Reading a nanobody interface on an AraC family regulator

The starting design is a nanobody whose CDR loops rest against the helices of an AraC family transcriptional regulator from Bacteroidota, possibly a single domain of it. All structures and binding outcomes here come from computation, not measurement.

Target: MNKNYMFNVSVDAFARLTGRSLSGFKRDFSKIFKMAPKQWLKEKRLKEAYYLIKTQDKKPSDIYLDLGFENLSHFYSSFKKKFGITTTEV

Starting design: EVQLVESGGGLVQPGGSLRLSCVGSGRLDLYLFMGWYRQAPGQEPEFLARIWANGVTEYADSVKGRFTISRDLAKSTVYLQMDYLKPEDTAVYYCNALSVLRVRKAWGQGTQVTVSS

In silico complex, binder last:
């Protein structure tokens, strides 16, 4: 299952947009954030999902693709893993 | 789309100070970084300063010690405090940002800073 494809594409783009090789970007990023870029991006986009659902009453089905999740099931499992609750409990 | 609006430019005497502001249309914590560049006529754009999403700052050697980047997350604003200005600092100053959601850079329209006696 290629659940991380969209996050990998984003990390590749970040490296290019900062003028760095992929490996150079990952190294510099880890020095700055103390976390791998892919994991950081996933957590950031899950926090954004939480915000959109809680404050703007967005449905997961309307946002998961823009946040880089390939299917809704993966989004729900990742969301619950991160926050300990389901999207309906938000 | 992300929009960035710079302000605070103007005419100042050598040795003076200015504070530039860059207001973003979205929440600042949605950017991997925000930063400042400048471009004088006929020259390449020059990196000045960057503030990453976690607050870590970076400066070009040419401005280290004179310029300070900061941000106010509640106001969606990034600042560039510029002290001890020299005629060589005369340029159009641009802020930029790299969005984590859209994975693209955005640029403001620029604000003119002129340092002359």
């Amino acid at each position: 299952m290629n659940k991380n494809y969209m996050f990998n594409v984003s990390v590749d783009a970040f490296a290019r947009l900062t003028g760095r090789s992929l490996s150079g970007f990952k190294r510099d990023f880890s020095k700055i954030f103390k976390m791998a870029p892919k994991q950081w991006l996933k957590e950031k986009r899950l926090k954004e999902a939480y915000y959109l659902i809680k404050t703007q009453d967005k449905k997961p089905s309307d946002i998961y693709l823009d946040l880089g999740f390939e299917n809704l099931s993966h989004f729900y499992s990742s969301f619950k893993k991160k926050f300990g609750i389901t999207t309906t409990e938000v | 789309e992300v929009q960035l609006v710079e302000s605070g430019g103007g005419l100042v005497q050598p040795g003076g100070s200015l504070r530039l502001s860059c207001v973003g249309s979205g929440r600042l914590d949605l950017y991997l970084f925000m930063g400042w560049y400048r471009q004088a006529p006929g020259q390449e754009p020059e990196f000045l300063a960057r503030i990453w999403a976690n607050g870590v700052t970076e400066y070009a050697d040419s401005v280290k010690g004179r310029f300070t980047i900061s941000r106010d997350l509640a106001k969606s604003t990034v600042y560039l405090q510029m002290d001890y200005l020299k005629p060589e600092d005369t340029a159009v100053y641009y802020c930029n940002a790299l969005s984590v959601l859209r994975v693209r850079k955005a640029w403001g329209q620029g604000t003119q800073v002129t340092v002359s006696s």

Numbering is sequential along each chain, not by an antibody scheme. In CDR1, Leu32 sits among the target's Phe14, Phe25, Phe29, Phe33 and Trp40, while Arg27 forms a salt bridge with target Glu48. CDR2 covers the target's Ile32 and Phe33, and CDR3 reaches from its Ser10 and Leu17 across to Arg45 and Glu48. Each candidate is made from, and compared with, the best design so far, called the template.

Problem: In what direction, if any, does L98Y+R104L move predicted binding?

Solution: Downward. In CDR3, Tyr98 meets target Phe14 and Leu17 as leucine does, while Leu104 loses arginine's faint touch on Leu17. Binder Lys105 also loses its hydrogen bond to that residue's backbone, perhaps because the larger ring displaces the loop.

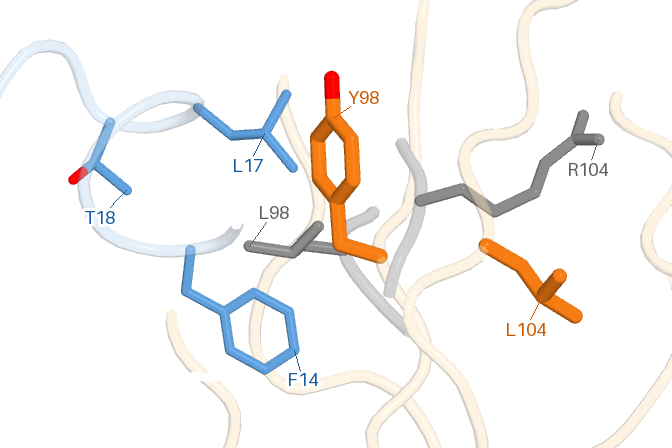
L98Y+R104L near target Phe14, Leu17 and Thr18, with old side chains gray, new ones orange and target residues blue. These views use one predicted model apiece and draw its polar contacts as dashes; the text counts only contacts that most of the models share.

Problem: L101I+K105E impairs predicted recognition of the target. True?

Solution: Not true; it improves. Ile101 keeps leucine's contact with target Glu48, reaches Leu67 and adds a backbone hydrogen bond to Arg45. Glu105 rests against target Leu17, giving up lysine's hydrogen bond. The branched isoleucine may seat the loop better, though either mutation could be responsible. Both enter the template.

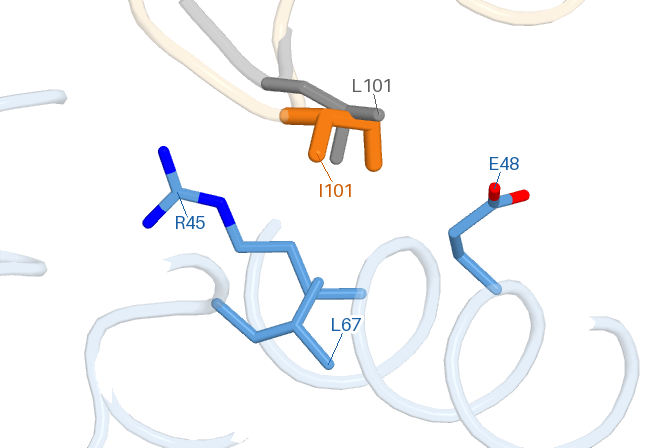
L101I beside target Arg45, Glu48 and Leu67.

Problem: Is L32T+E58D expected to mature affinity?

Solution: No, predicted affinity erodes sharply, and the candidate cannot be placed reliably. Threonine is probably too small and polar for the aromatic pocket Leu32 fills. Aspartate may also be too short to keep the salt bridge from Glu58 in CDR2 to target Arg20.

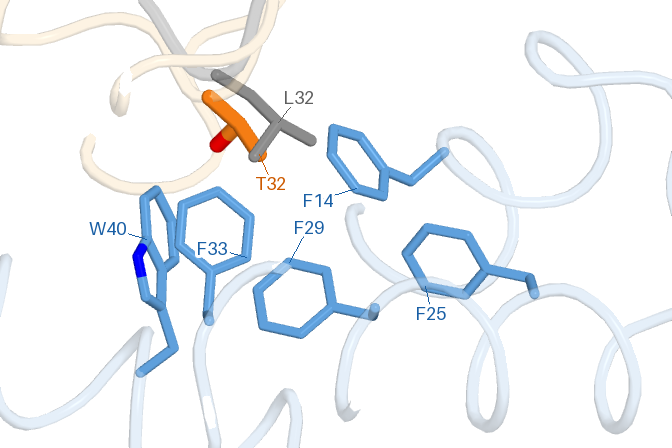
L32T among target Phe14, Phe25, Phe29, Phe33 and Trp40.

Problem: Does N54I+I101D tend to improve or spoil modelled binding?

Solution: It spoils it badly, leaving the binding mode uncertain. Isoleucine cannot make Asn54's side-chain hydrogen bond to the backbone of target Ile32. Asp101 replaces a hydrophobic contact with a negative charge near target Glu48, a plausible source of repulsion.

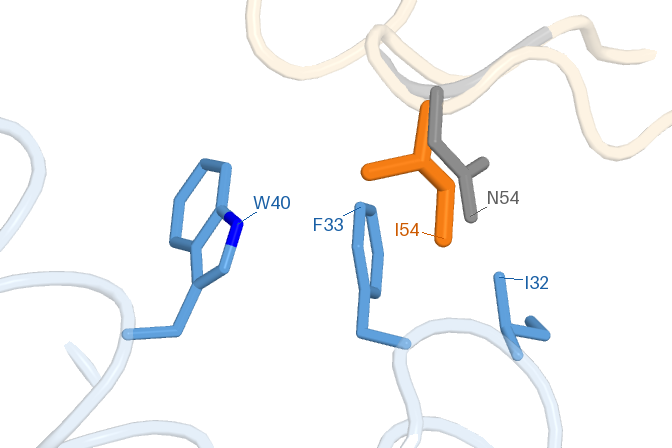
N54I, laid onto the template's pose, near target Ile32, Phe33 and Trp40.

Problem: Which label fits the prediction for R102H+V103A: beneficial, detrimental or neutral?

Solution: Strongly detrimental, with no dependable pose. In the template, Arg102 forms a salt bridge with target Asp66, which the shorter, mostly uncharged histidine is unlikely to keep. Alanine trims Val103's contact surface at target Ser10 and Phe14. The pair cannot tell us which matters.

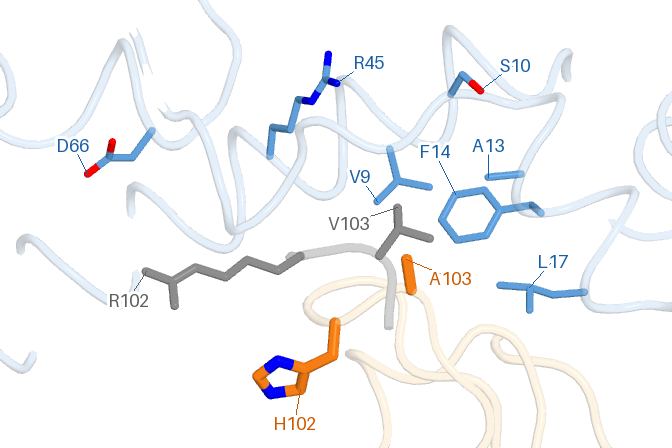
R102H+V103A near target Ser10, Phe14, Arg45 and Asp66.

Problem: Which way does W52Y+E58W move computed binding?

Solution: Far downward, and the model settles on no clear arrangement. Trp52 covers target Ile32 and Phe33, where tyrosine offers a smaller, more polar ring. Tryptophan at 58 adds bulk and removes the charge that pairs with target Arg20.

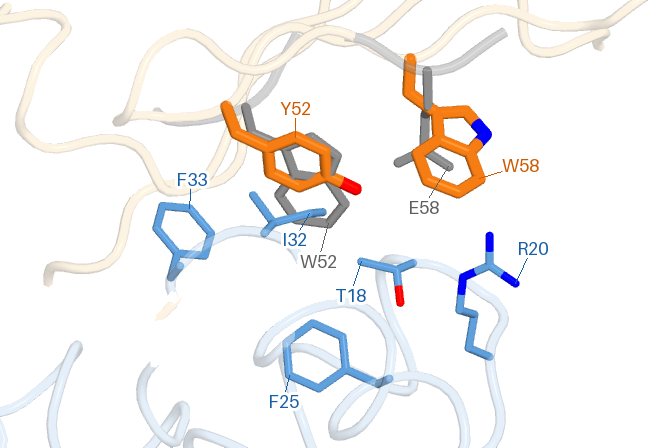
W52Y+E58W near target Arg20, Phe25, Ile32 and Phe33.

Problem: L30N+W52I weakens modelled recognition. True?

Solution: True, severely, and the pose is in doubt. Leu30 only grazes target Glu48, so asparagine removes little direct contact. Ile52 stays hydrophobic but lacks tryptophan's broad face, which suggests that target Ile32 and Phe33 need more than a greasy partner.

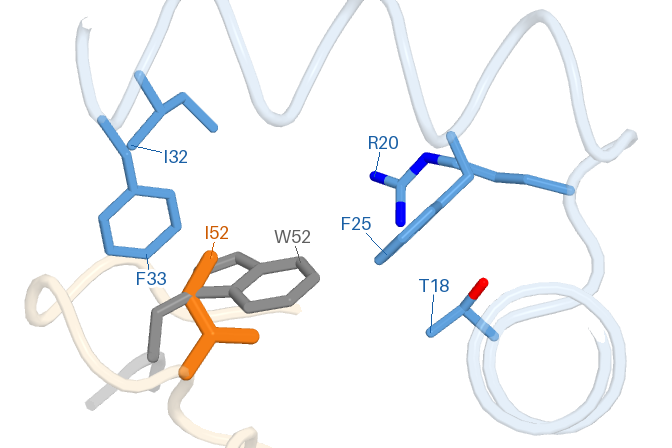
W52I near target Phe25, Ile32 and Phe33.

Problem: Would V56M+E105Y count as affinity-maturing in the model?

Solution: No, predicted affinity drops steeply. Met56 still lies against target Ile32, and Tyr105 against target Leu17. Both side chains grow without finding new partners, and the contacts do not explain the loss.

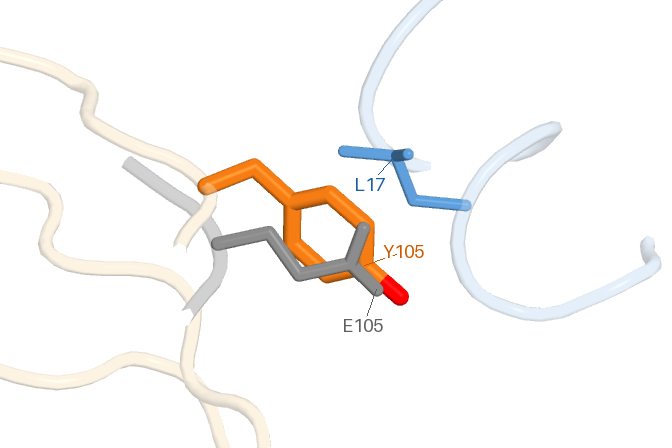
E105Y beside target Leu17.

Problem: Is E58Q+V100D predicted to help or harm binding?

Solution: It harms it greatly, and no trustworthy complex emerges. Gln58 lacks the charge for the salt bridge to target Arg20. Val100 nestles against target Phe14 and Trp40, where burying an aspartate would probably be costly.

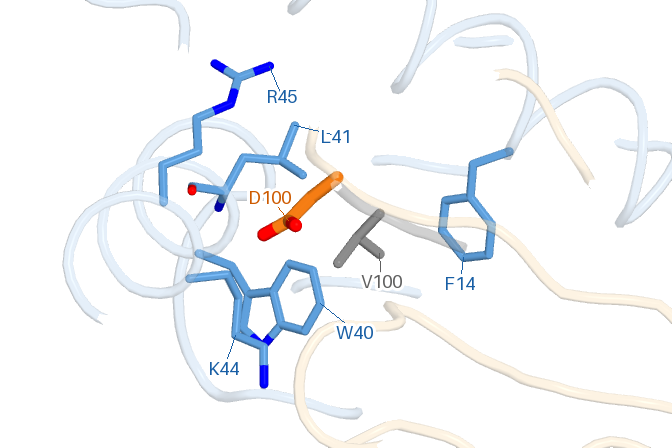
V100D among target Phe14, Trp40, Lys44 and Arg45.

Problem: Is L98A+S99D beneficial, detrimental or neutral in the prediction?

Solution: Beneficial. Ala98 keeps target Phe14 but lets go of Leu17, and Asp99 merely brushes Phe14, as serine does. Binder Val100 trades Phe14 for target Lys44, Val103 reaches target Ala13, and Arg50 meets target Thr18. Less bulk may let the loop settle, although the aspartate could contribute. Both mutations join the template.

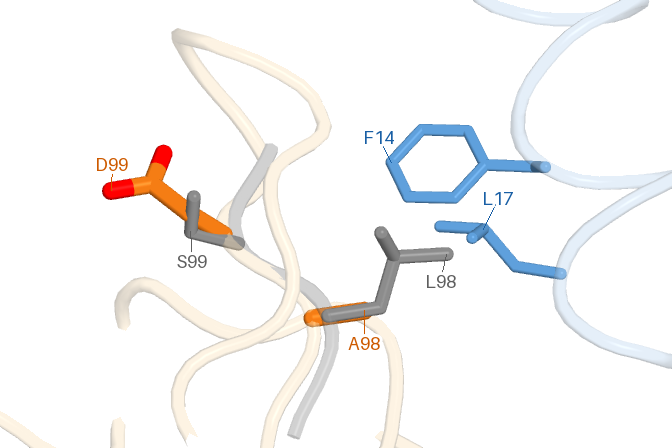
L98A+S99D near target Phe14 and Leu17.

Problem: Where does V100E+V103Y take predicted binding?

Solution: A long way down, with the binder's position unresolved. Glutamate might seem suited to target Lys44, but Val100 also lies against the nonpolar ring of Trp40. Tyrosine may crowd the place Val103 occupies on target Ser10, Ala13 and Phe14.

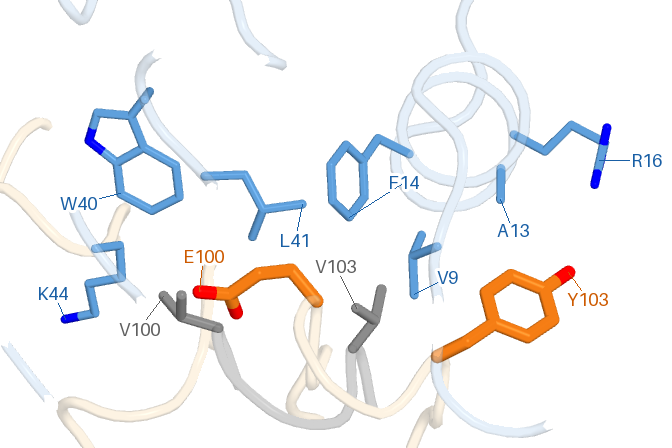
V100E+V103Y near target Ala13, Phe14, Trp40 and Lys44.

Problem: W52R+D99T impairs computed recognition. True or false?

Solution: True, and heavily; no pose is convincing. Asp99 has little contact to lose, whereas Trp52 now spans target Phe25, Ile32 and Phe33. Arginine brings charge to that hydrophobic patch, making it the likelier cause.

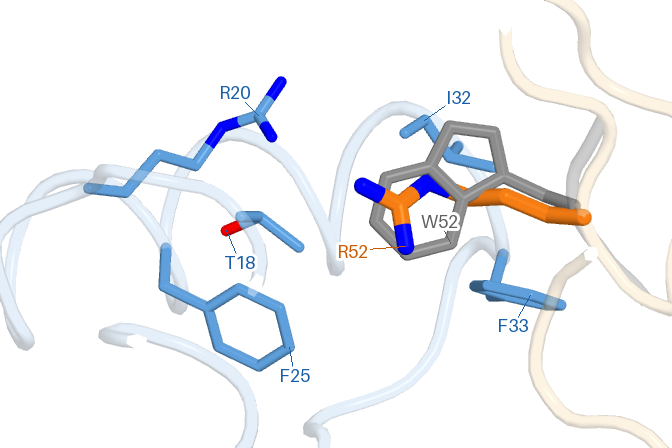
W52R, laid onto the template's pose, near target Phe25, Ile32 and Phe33.

Problem: Does D29E+R50Q mature predicted affinity?

Solution: No, it erodes it greatly. Glu29 loses the backbone hydrogen bond that Asp29 makes to target Lys44. Gln50 removes a like charge near target Arg20 but also loses Thr18, and binder Trp52 slips off target Phe25. Any relief of repulsion seems outweighed.

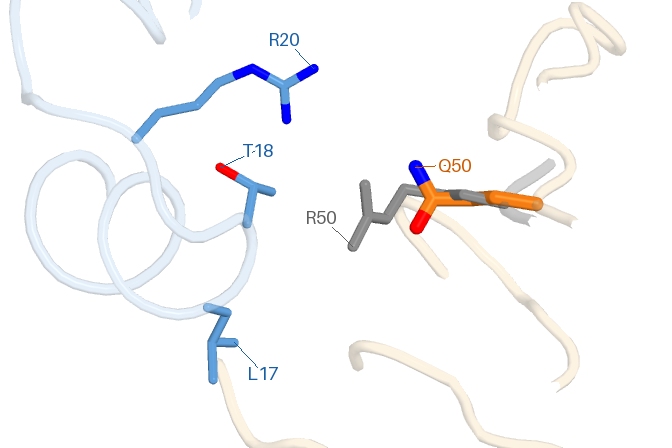
R50Q near target Leu17, Thr18 and Arg20.

Problem: Should we expect L30F+R50Y to improve binding or spoil it?

Solution: It is predicted to spoil it markedly. Phe30 keeps leucine's contact with target Glu48, but Tyr50 only skims target Leu17 and Thr18, and the pose shifts. Flexible arginine may fit against Thr18 better than a rigid ring.

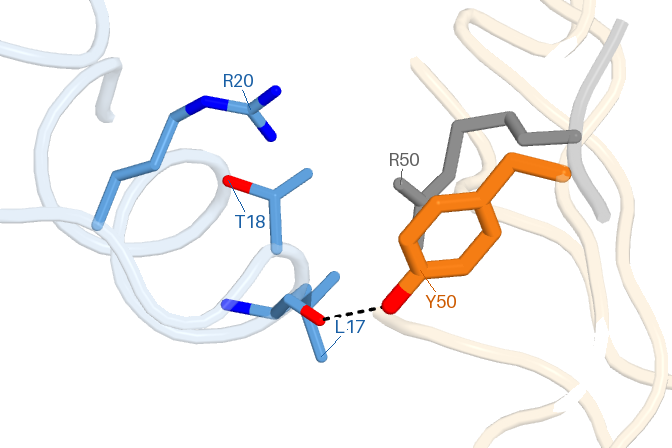
R50Y near target Leu17, Thr18 and Arg20.

Problem: Which label does the model give R102S+V103Q: beneficial, detrimental or neutral?

Solution: Very detrimental. Arg102 has no lasting contact in this template, and neither does serine. Gln103 gains a hydrogen bond to target Ser10 but leaves Ala13 and Phe14, while binder Val100 and Ile101 lose their backbone bonds to target Arg45. The new bond appears a poor exchange.

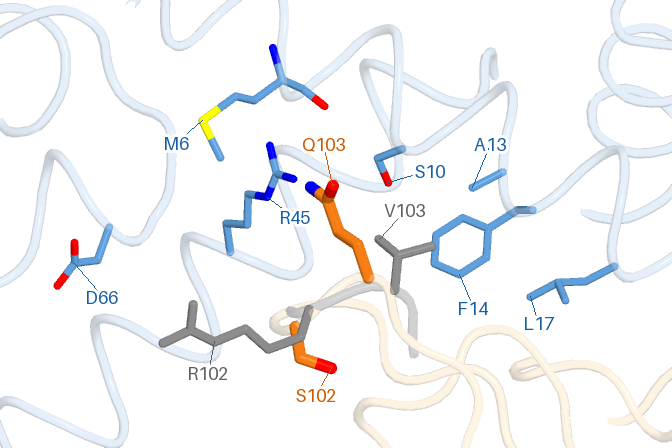
R102S+V103Q near target Ser10, Ala13, Phe14 and Arg45.

Problem: In what direction does L30I+A98L move modelled binding?

Solution: Steeply downward. Ile30 draws back from target Glu48. Leu98 touches target Phe14 as alanine does, but the contacts with target Thr18, Lys44 and Ala13 that arrive with L98A+S99D disappear. Asp99 is still present, which hints that the small residue at 98 supports them.

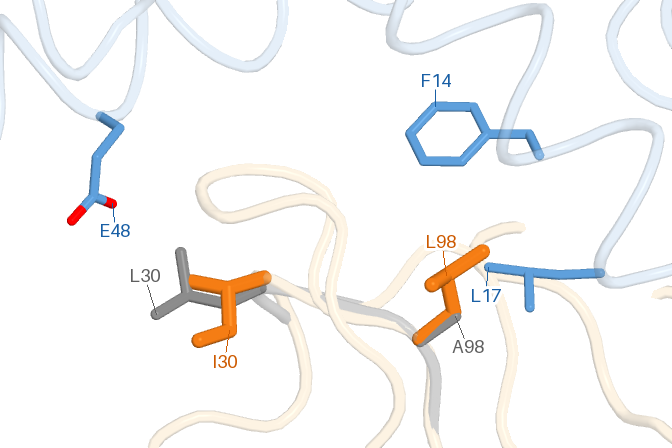
L30I+A98L near target Phe14, Leu17 and Glu48.

Problem: L30Y+V103I harms predicted recognition. Is that true?

Solution: Yes, substantially. Tyr30 adds target Lys47 to Glu48, and Ile103 exchanges target Ala13 for Arg45, while binder Val100 loses target Lys44. The extra bulk may nudge CDR3 aside; new contacts need not mean a better fit.

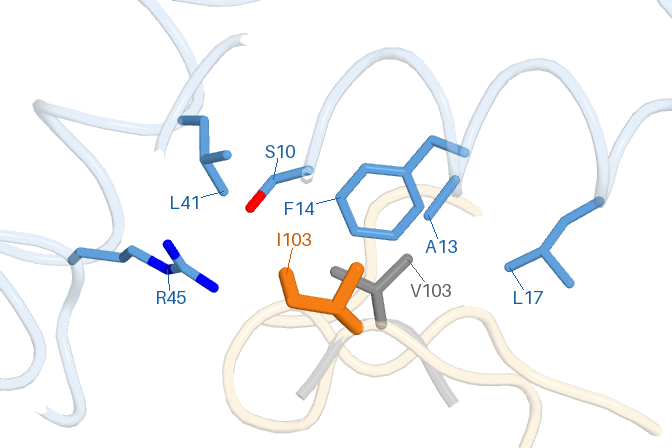
V103I near target Ser10, Ala13, Phe14 and Arg45.

Problem: Is R27H+A53P an affinity-maturing change in the prediction?

Solution: No, computed affinity falls sharply. His27 keeps target Tyr51 but loses the salt bridge to Glu48. Pro53 touches target Phe33 and Trp40 as alanine does, yet binder Leu32 loses its contact with that phenylalanine. Lost charge pairing and a stiffer CDR2 may both count.

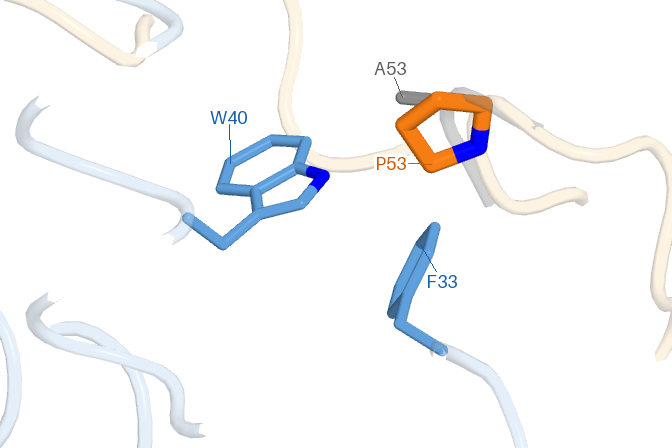
A53P beside target Phe33 and Trp40.

Problem: Does V56A+V103A tend to strengthen or weaken predicted binding?

Solution: It strengthens it. Ala56 nearly leaves target Ile32, and Ala103 keeps target Ser10 and Phe14 while releasing Ala13. No new contact explains the gain, though smaller side chains may ease crowding. V103A is evidently tolerated here, so its earlier failure may reflect R102H or the older template. Both mutations are kept.

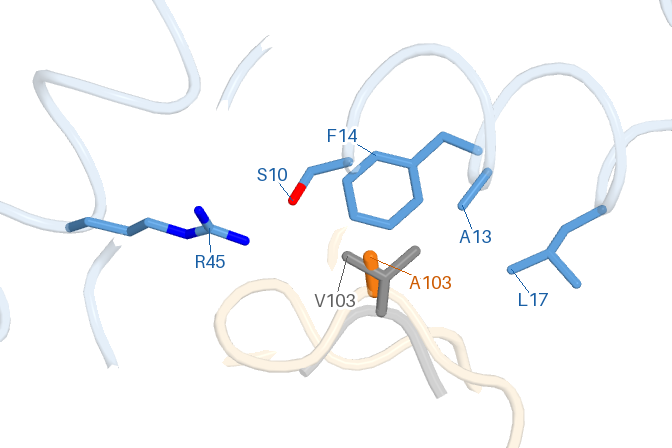
V103A near target Ser10, Ala13 and Phe14.

This candidate is the best overall, carrying V56A+L98A+S99D+L101I+V103A+K105E. It is predicted to bind far better than the starting design, with a confidently modelled interface.

Final design: EVQLVESGGGLVQPGGSLRLSCVGSGRLDLYLFMGWYRQAPGQEPEFLARIWANGATEYADSVKGRFTISRDLAKSTVYLQMDYLKPEDTAVYYCNAADVIRAREAWGQGTQVTVSS

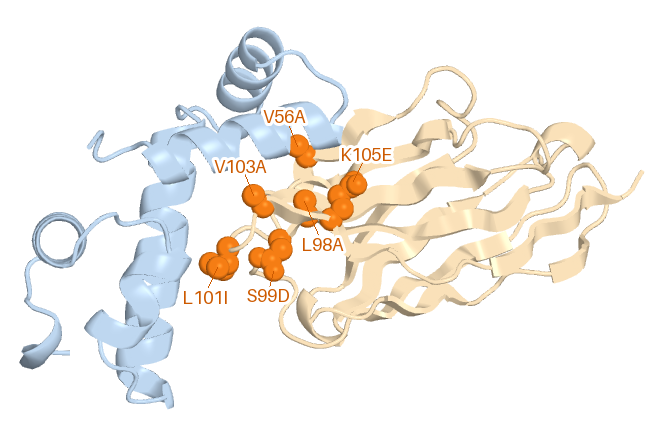
The final complex, with the target pale blue, the binder pale orange and side chains that differ from the start as orange spheres.

What does this target want? Because mutations come in pairs, preferences at single positions are inferences. The predictions favor a hydrophobic center: binder Leu32 in the pocket of target Phe14, Phe29, Phe33 and Trp40, the broad ring of Trp52 over target Phe25, Ile32 and Phe33, and Val100 against target Trp40. Ile101 suits target Leu67, and the backbone at binder positions 100 and 101 should stay bonded to target Arg45.

Around that center, they favor salt bridges from Arg27 to target Glu48 and from Glu58 to target Arg20, with hydrogen bonds from Asp29 to target Lys44 and from Asn54 to target Ile32. Leu30 and Arg50 are best left alone, despite the latter's like-charged neighbor. Small side chains do well at binder positions 53, 56, 98 and 103. The predictions argue against adding bulk there, placing acids at 100 or 101, replacing Trp52, or giving up a salt bridge.